The target was a DUF3077 domain-containing protein: MVHAMNAQFLPLSMKTETTVSVYGQLGNHSVVRLPGRRLPGLILQADTVAGFLTQLQDAQACLRSGRAQRADAELDMLIDTLQQWYALIESRLADAGEAL

The starting minibinder was: NSPFDLSHLKTLGDREYAQNRTENAINDTKRRIVHLKEDEQDPKVSDEKRAQIRKDIPILQAILAVLQELLAALRA

Here is the predicted structure of the unmutated complex.
Amino acid sequence: MVHAMNAQFLPLSMKTETTVSVYGQLGNHSVVRLPGRRLPGLILQADTVAGFLTQLQDAQACLRSGRAQRADAELDMLIDTLQQWYALIESRLADAGEAL
Amino acid sequence: NSPFDLSHLKTLGDREYAQNRTENAINDTKRRIVHLKEDEQDPKVSDEKRAQIRKDIPILQAILAVLQELLAALRA
């Protein structure tokens, strides 16, 4: 039991390295599955996440200032982005003979 | 066969960075087109500004198409 302390007791701030399964080609939106997980995830770079957040905040500001048509247009573009990310995951699973 | 010279992109990291930058430019261009189309329909917009908007939209649409082709080439 002495050696069972290693991975389970590391602080959350510790940087670790692990091997992942990659579905298809690596890119700015790689589809990967972490060890022990049943479903894959999508890797998003930090500036991609920040851009999505900023655009969503812009949509909210438009709504609050009475610019509903512009808010709806921004939301439509964000929804389309999420749909493309979801379709990428589905396509990469299908290429590997799997499904969500 | 790509019309883009990608030979300067030597590492996986370089390609991923270029993909990210290109995708950001695509999103920005789409937003600019949507905003111009709304302004084109706004009756408060002057005839002079409306005429300029009508010239700008097809230019931005052409830029968007080039950026989309570039992204596809970067992902090939």

All structures and binding changes here were predicted by computer, not measured in the lab.

The first candidate made two swaps on the binder's first helix, Asn20His/Arg31Thr. Asn20 had hydrogen-bonded to target Asp47 and Thr48, while Arg31 lay against target Gln55 and Met77 and formed salt bridges with Asp58 and Glu74. When the swaps were introduced, predicted binding was greatly weakened. No reliable complex emerged, perhaps partly because threonine could not pair with those acids, and the starting design remained the parent sequence.

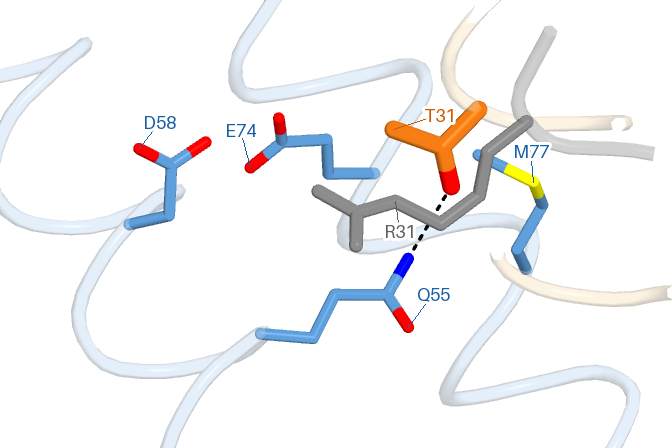
Arg31Thr (old side chain gray, new orange) with target Gln55, Asp58, Glu74 and Met77 (blue). Each close-up shows one of several predicted models, with close polar atoms joined by dashes; the text counts only contacts that most of the models share.

Next came Glu16Ile/Asn24His. Glu16 had rested on Gly27 in a target loop, and Asn24 only grazed target Asp47. Against the target, the pair made for a far better predicted binder and became the parent sequence. Ile16 spread across target Leu26, Gly27 and Asn28, and His24 hydrogen-bonded to Asp47. Hydrophobic cover for the loop, the added bond, or both may have helped.

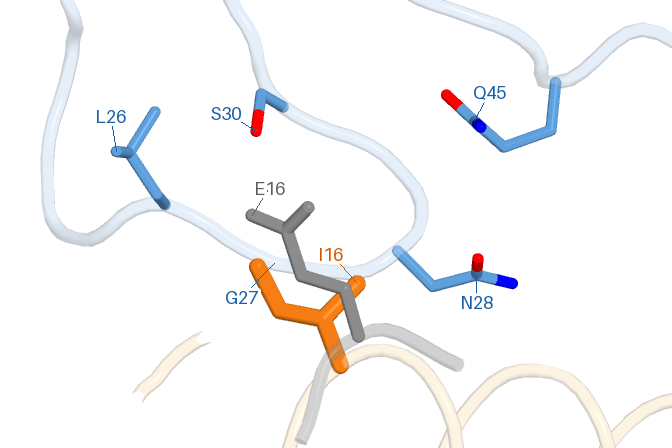
Glu16Ile with target Leu26, Gly27, Asn28, Ser30 and Gln45.

Ile16Lys/Glu23Lys replaced that isoleucine along with Glu23, which hydrogen-bonded to target Asn28 and His29. Following these swaps, modelled binding was sharply reduced. The binder could not be placed with confidence. Lysine plausibly suited neither site, bringing charge to a hydrophobic contact and removing a hydrogen-bond acceptor.

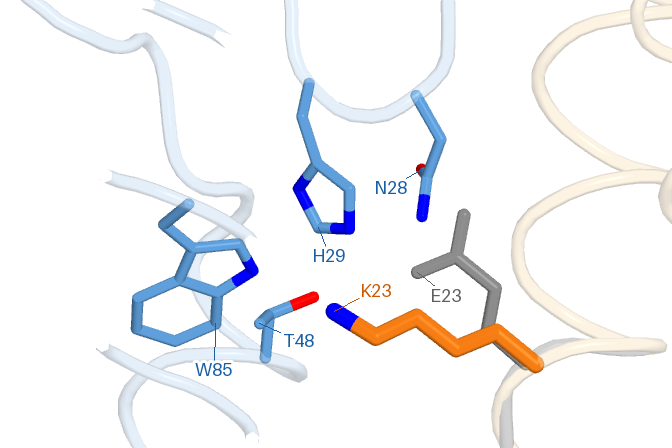
Glu23Lys on the parent's pose, with target Asn28, His29, Thr48 and Trp85.

Glu23Gln/Asn27Asp altered the same glutamate and Asn27, a hydrogen-bond partner of target Gln55. With both in the parent sequence, binding was predicted to be much weaker. There was no dependable pose to inspect, but moving a negative charge one turn along the helix may have weakened the loop contacts or repelled target Asp58.

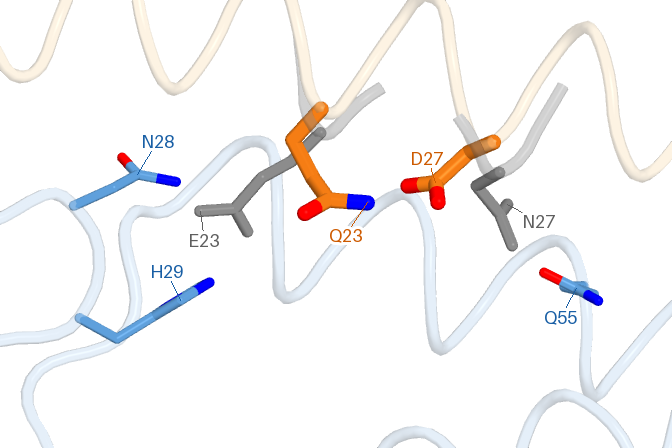
Glu23Gln/Asn27Asp on the parent's pose, with target Asn28, His29 and Gln55.

Asn20His/Asn27Asp/Arg31Lys changed Asn20, now bonded to target Asn28 and Asp47, plus both residues touching target Gln55. The trio made for a far worse binder in the prediction. Its placement was uncertain. Lysine kept the charge at position 31, though it may not have spanned two acids as arginine's broad tip did.

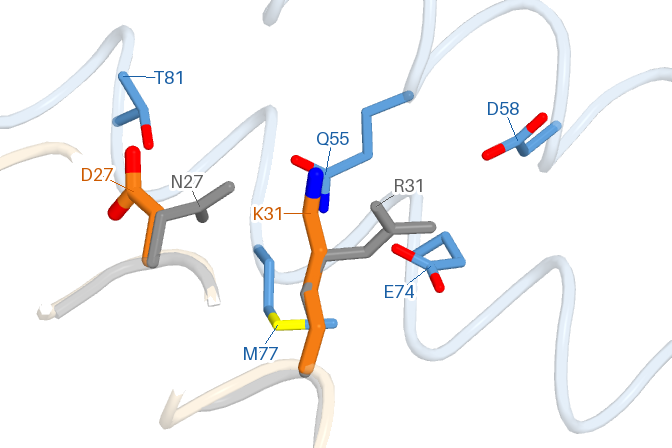
Arg31Lys/Asn27Asp on the parent's pose, with target Gln55, Asp58, Glu74, Met77 and Thr81.

Gln19Ile/His24Lys exchanged two hydrogen-bonding residues: Gln19 reached the backbone of target Asn28, and His24 reached target Asp47. Following the change, computed binding fell steeply. Ile19 only brushed Asn28, Lys24 found no stable partner, and Ile16 slipped off target Leu26. The lost bonds probably mattered, and positive charge alone seemed insufficient to engage Asp47.

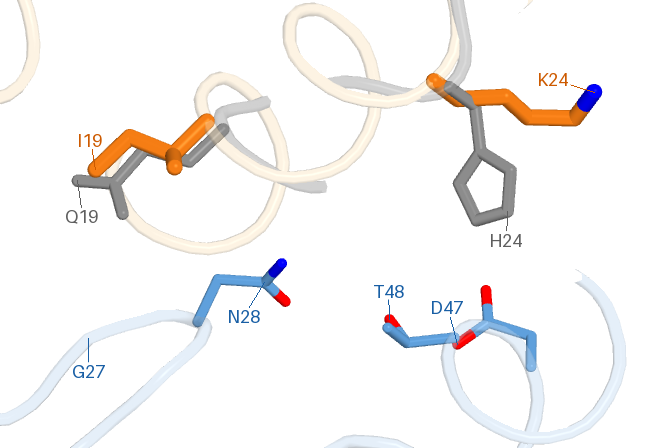
Gln19Ile/His24Lys with target Gly27, Asn28, Asp47 and Thr48.

In Glu38Asp/Arg75Glu, the outgoing Glu38 had a salt bridge to target Arg70, while Arg75, on the second helix, skimmed target Gln25 and His29. When the pair was introduced, predicted binding improved, and both swaps were carried forward. Asp38 kept the salt bridge and Glu75 stayed marginal, so the contacts did not explain the gain.

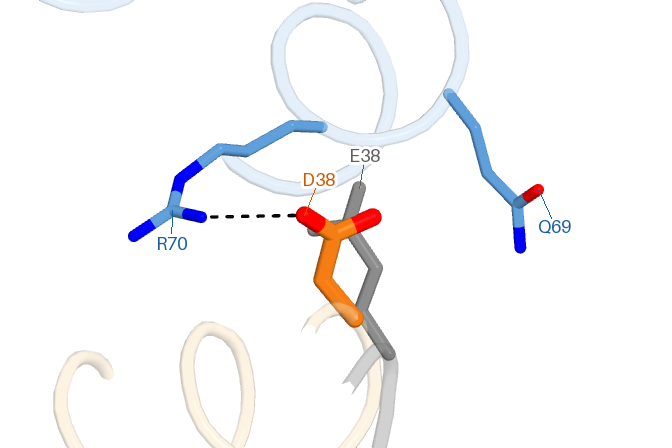
Glu38Asp with target Gln69 and Arg70.

Gln19Val/Asn20Glu/Glu23Gln replaced three residues that all hydrogen-bonded to target Asn28. Against the target, this made for a much poorer modelled binder. No convincing complex formed. Valine's side chain cannot hydrogen-bond, and Glu20 would likely have faced the like charge of target Asp47.

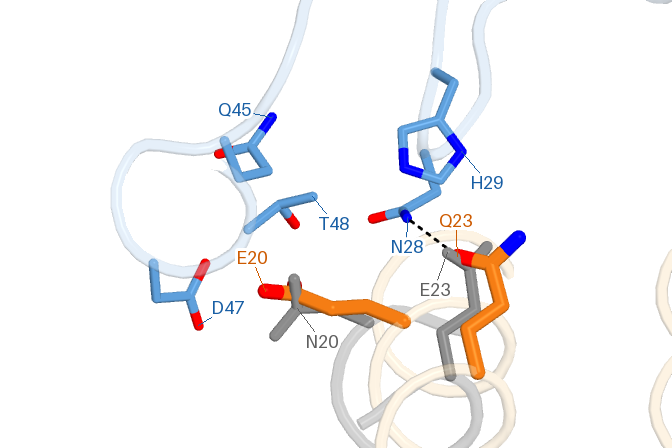
Asn20Glu/Glu23Gln with target Asn28, His29, Gln45, Asp47 and Thr48.

The next candidate was Val34Ile/His35Asn/Glu75Gln. Val34 had sat against target Ala73 and Met77, His35 touched target Arg70 and bonded to Glu74, and Glu75 grazed target Gln25. Following these swaps, predicted binding was enhanced, giving a new parent sequence. Ile34 extended its packing to Arg70, Asn35 hydrogen-bonded to that arginine, and Gln75 remained peripheral. Binder Asn27 left target Gln55 and joined binder Lys30 against Met77. Snugger packing around the methionine may have contributed.

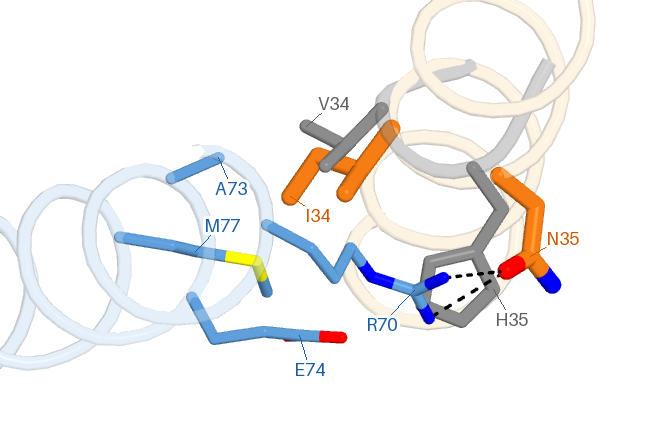
Val34Ile/His35Asn with target Arg70, Ala73, Glu74 and Met77.

Leu12Val/Ile34Tyr shortened a leucine lying on target Leu26 and enlarged the residue covering target Arg70, Ala73 and Met77. When both entered the parent sequence, computed binding was weakened. Tyr34 kept those contacts and bonded to the backbone of target Gln69, but Val12 hardly reached Leu26. That gap could have been the cost, although the tyrosine's bulk was not tested separately.

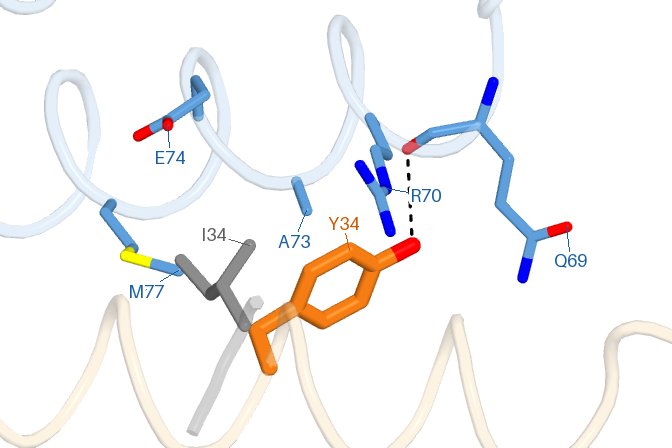
Ile34Tyr with target Gln69, Arg70, Ala73, Glu74 and Met77.

Leu12Gln/Gln19Ile revisited the binder's contacts with target Leu26 and the Asn28 backbone. The combination made for a far weaker predicted binder. Gln12 traded packing for a bond to Leu26's backbone, Ile19 scarcely met Asn28, and Ile16 lost Leu26, as in the earlier Gln19Ile candidate. The hold on the target loop appeared to loosen as a whole.

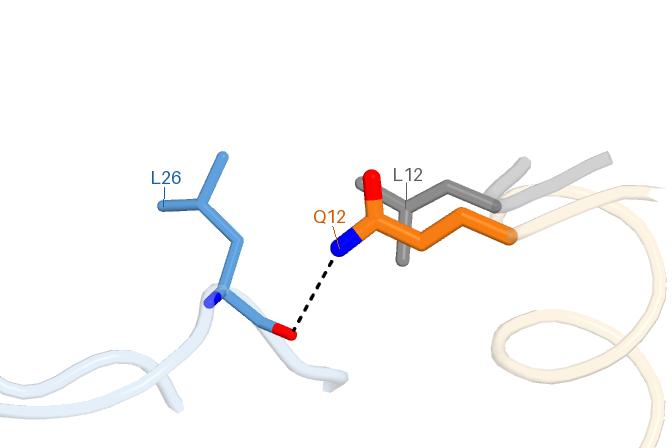
Leu12Gln with target Leu26.

Glu23Lys/Arg31Lys/Asn35Ala changed the partners of target Asn28 and His29, of Asp58 and Glu74, and of Arg70, respectively. Following the swaps, expected binding was greatly reduced. The prediction settled on no trustworthy arrangement, possibly because polar contacts were disturbed along much of the helix at once.

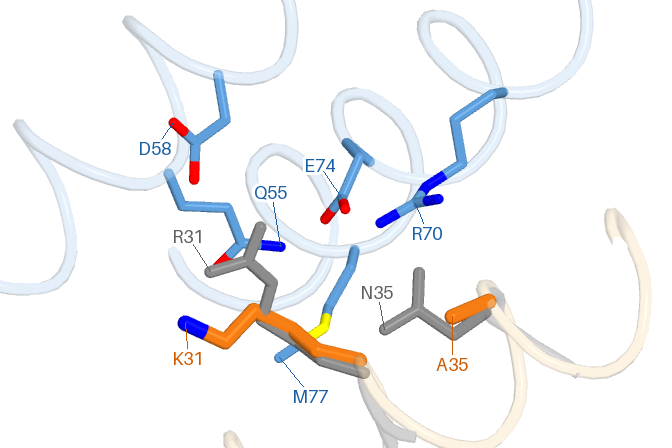
Arg31Lys/Asn35Ala on the parent's pose, with target Gln55, Asp58, Arg70, Glu74 and Met77.

Lys30His/Arg31Ser/Ala76Gln replaced the lysine on target Met77, the acid-bridging arginine, and a terminal alanine that grazed target Gln25. When these were introduced, modelled binding dropped heavily. His30 touched target Met77 and Asp80 and Gln76 stayed marginal, while Ser31 made no lasting contact. The binder shifted and lost several loop contacts, suggesting that Arg31 had helped hold it in register.

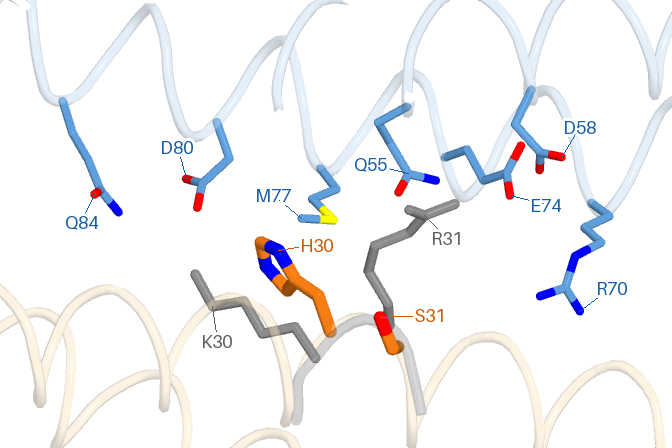
Arg31Ser/Lys30His with target Gln55, Asp58, Arg70, Glu74, Met77, Asp80 and Gln84.

Ile16Tyr/Asn20Asp/Glu23Ser altered residues that together lined the target loop from Leu26 to His29. Against the target, they made for a far worse computed binder. No clear pose emerged. Asp20 may have repelled target Asp47, and Ser23 was probably too short to reproduce the glutamate's bonds.

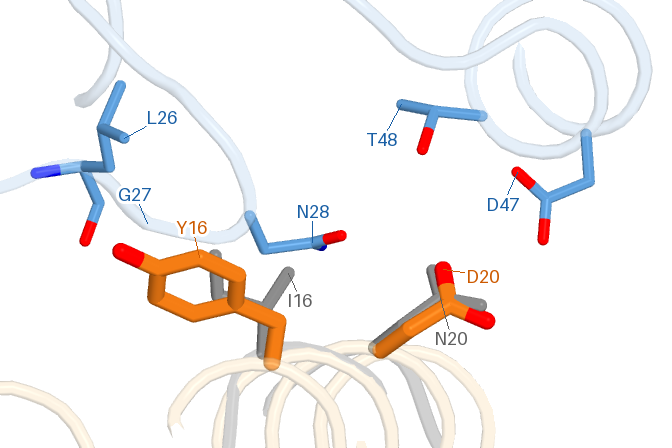
Ile16Tyr/Asn20Asp on the parent's pose, with target Leu26, Gly27, Asn28, Asp47 and Thr48.

In Asn35Tyr/Ala72Glu, Asn35 had bonded to target Arg70, while Ala72 on the second helix had no consistent contact. Following these swaps, predicted binding was essentially unaltered, and the parent sequence was retained. Tyr35 leaned on Arg70 and bonded to target Glu74, and Glu72 stayed unengaged. One workable set of contacts had apparently replaced another.

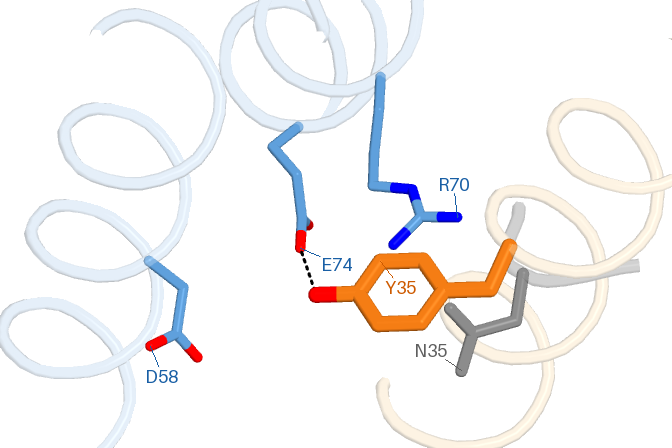
Asn35Tyr with target Asp58, Arg70 and Glu74.

Ile16Arg/Asp38Thr exchanged the isoleucine on target Leu26 and Gly27 and the aspartate paired with target Arg70. With both introduced, binding was predicted to weaken severely. Arg16 retained only Leu26, Thr38 touched target Gln69 instead of Arg70, and binder Leu12 and Gln19 lost their loop contacts. Both ends of the interface seemed to suffer.

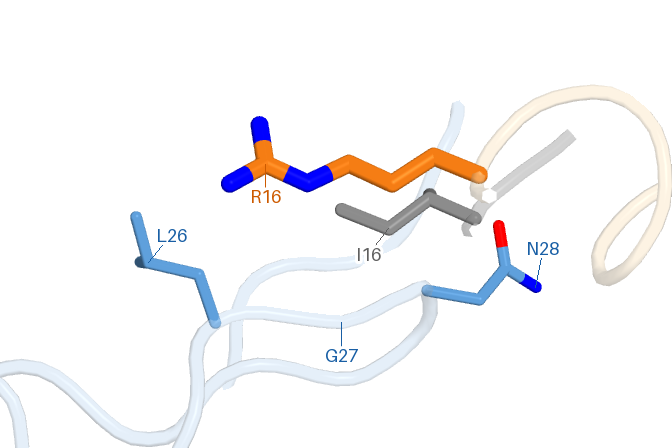
Ile16Arg with target Leu26, Gly27 and Asn28.

Arg31Asp/Asn35Phe replaced the arginine between target Asp58 and Glu74 and the asparagine bonded to target Arg70. This made for a much worse predicted binder, with no credible placement. Repulsion between Asp31 and the two acids seemed the likelier cause, since an aromatic ring had been tolerated at position 35.

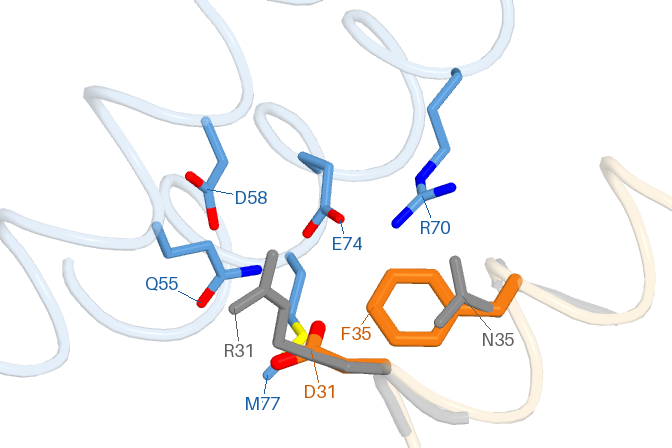
Arg31Asp/Asn35Phe on the parent's pose, with target Gln55, Asp58, Arg70, Glu74 and Met77.

The best candidate overall differed from the start by Glu16Ile/Asn24His/Val34Ile/His35Asn/Glu38Asp/Arg75Gln, with a confidently modelled interface and far better predicted binding: NSPFDLSHLKTLGDRIYAQNRTEHAINDTKRRIINLKDDEQDPKVSDEKRAQIRKDIPILQAILAVLQELLAALQA

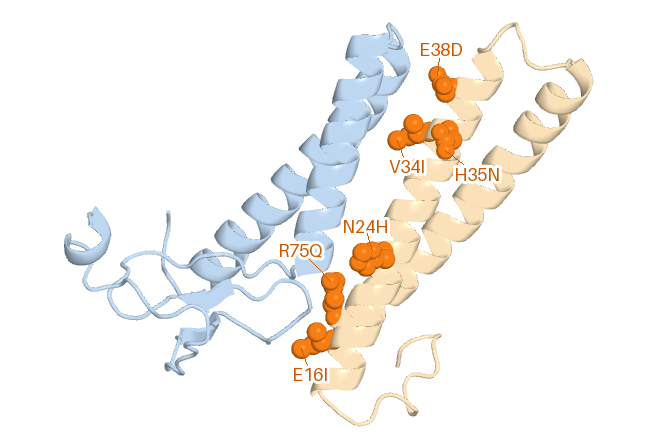
The final complex, with the target pale blue, the binder pale orange and changed side chains as orange spheres.

The predictions favored a binder that laid one helix across the target's loop and neighboring helices, though swaps always came in groups, so each position's preference is an inference. At one end, hydrophobic Leu12 and Ile16 covered target Leu26. Binder Gln19, Asn20, Glu23 and His24 then supplied hydrogen bonds to target Asn28, His29 and Asp47. Farther along, Arg31 bridged target Asp58 and Glu74, aliphatic Ile34 covered target Ala73 and Met77, and an acid at position 38 met target Arg70. Binder positions 35, 72 and 75 appeared more permissive.

The predictions argued against a shorter or polar residue at binder position 12, a positive charge at 16, a hydrophobic residue at 19, or an acid or histidine at 20. Above all, they favored keeping Asn20, Glu23 and Arg31: every candidate that replaced one fared far worse, even when the substitute was as similar as glutamine for glutamate or lysine for arginine.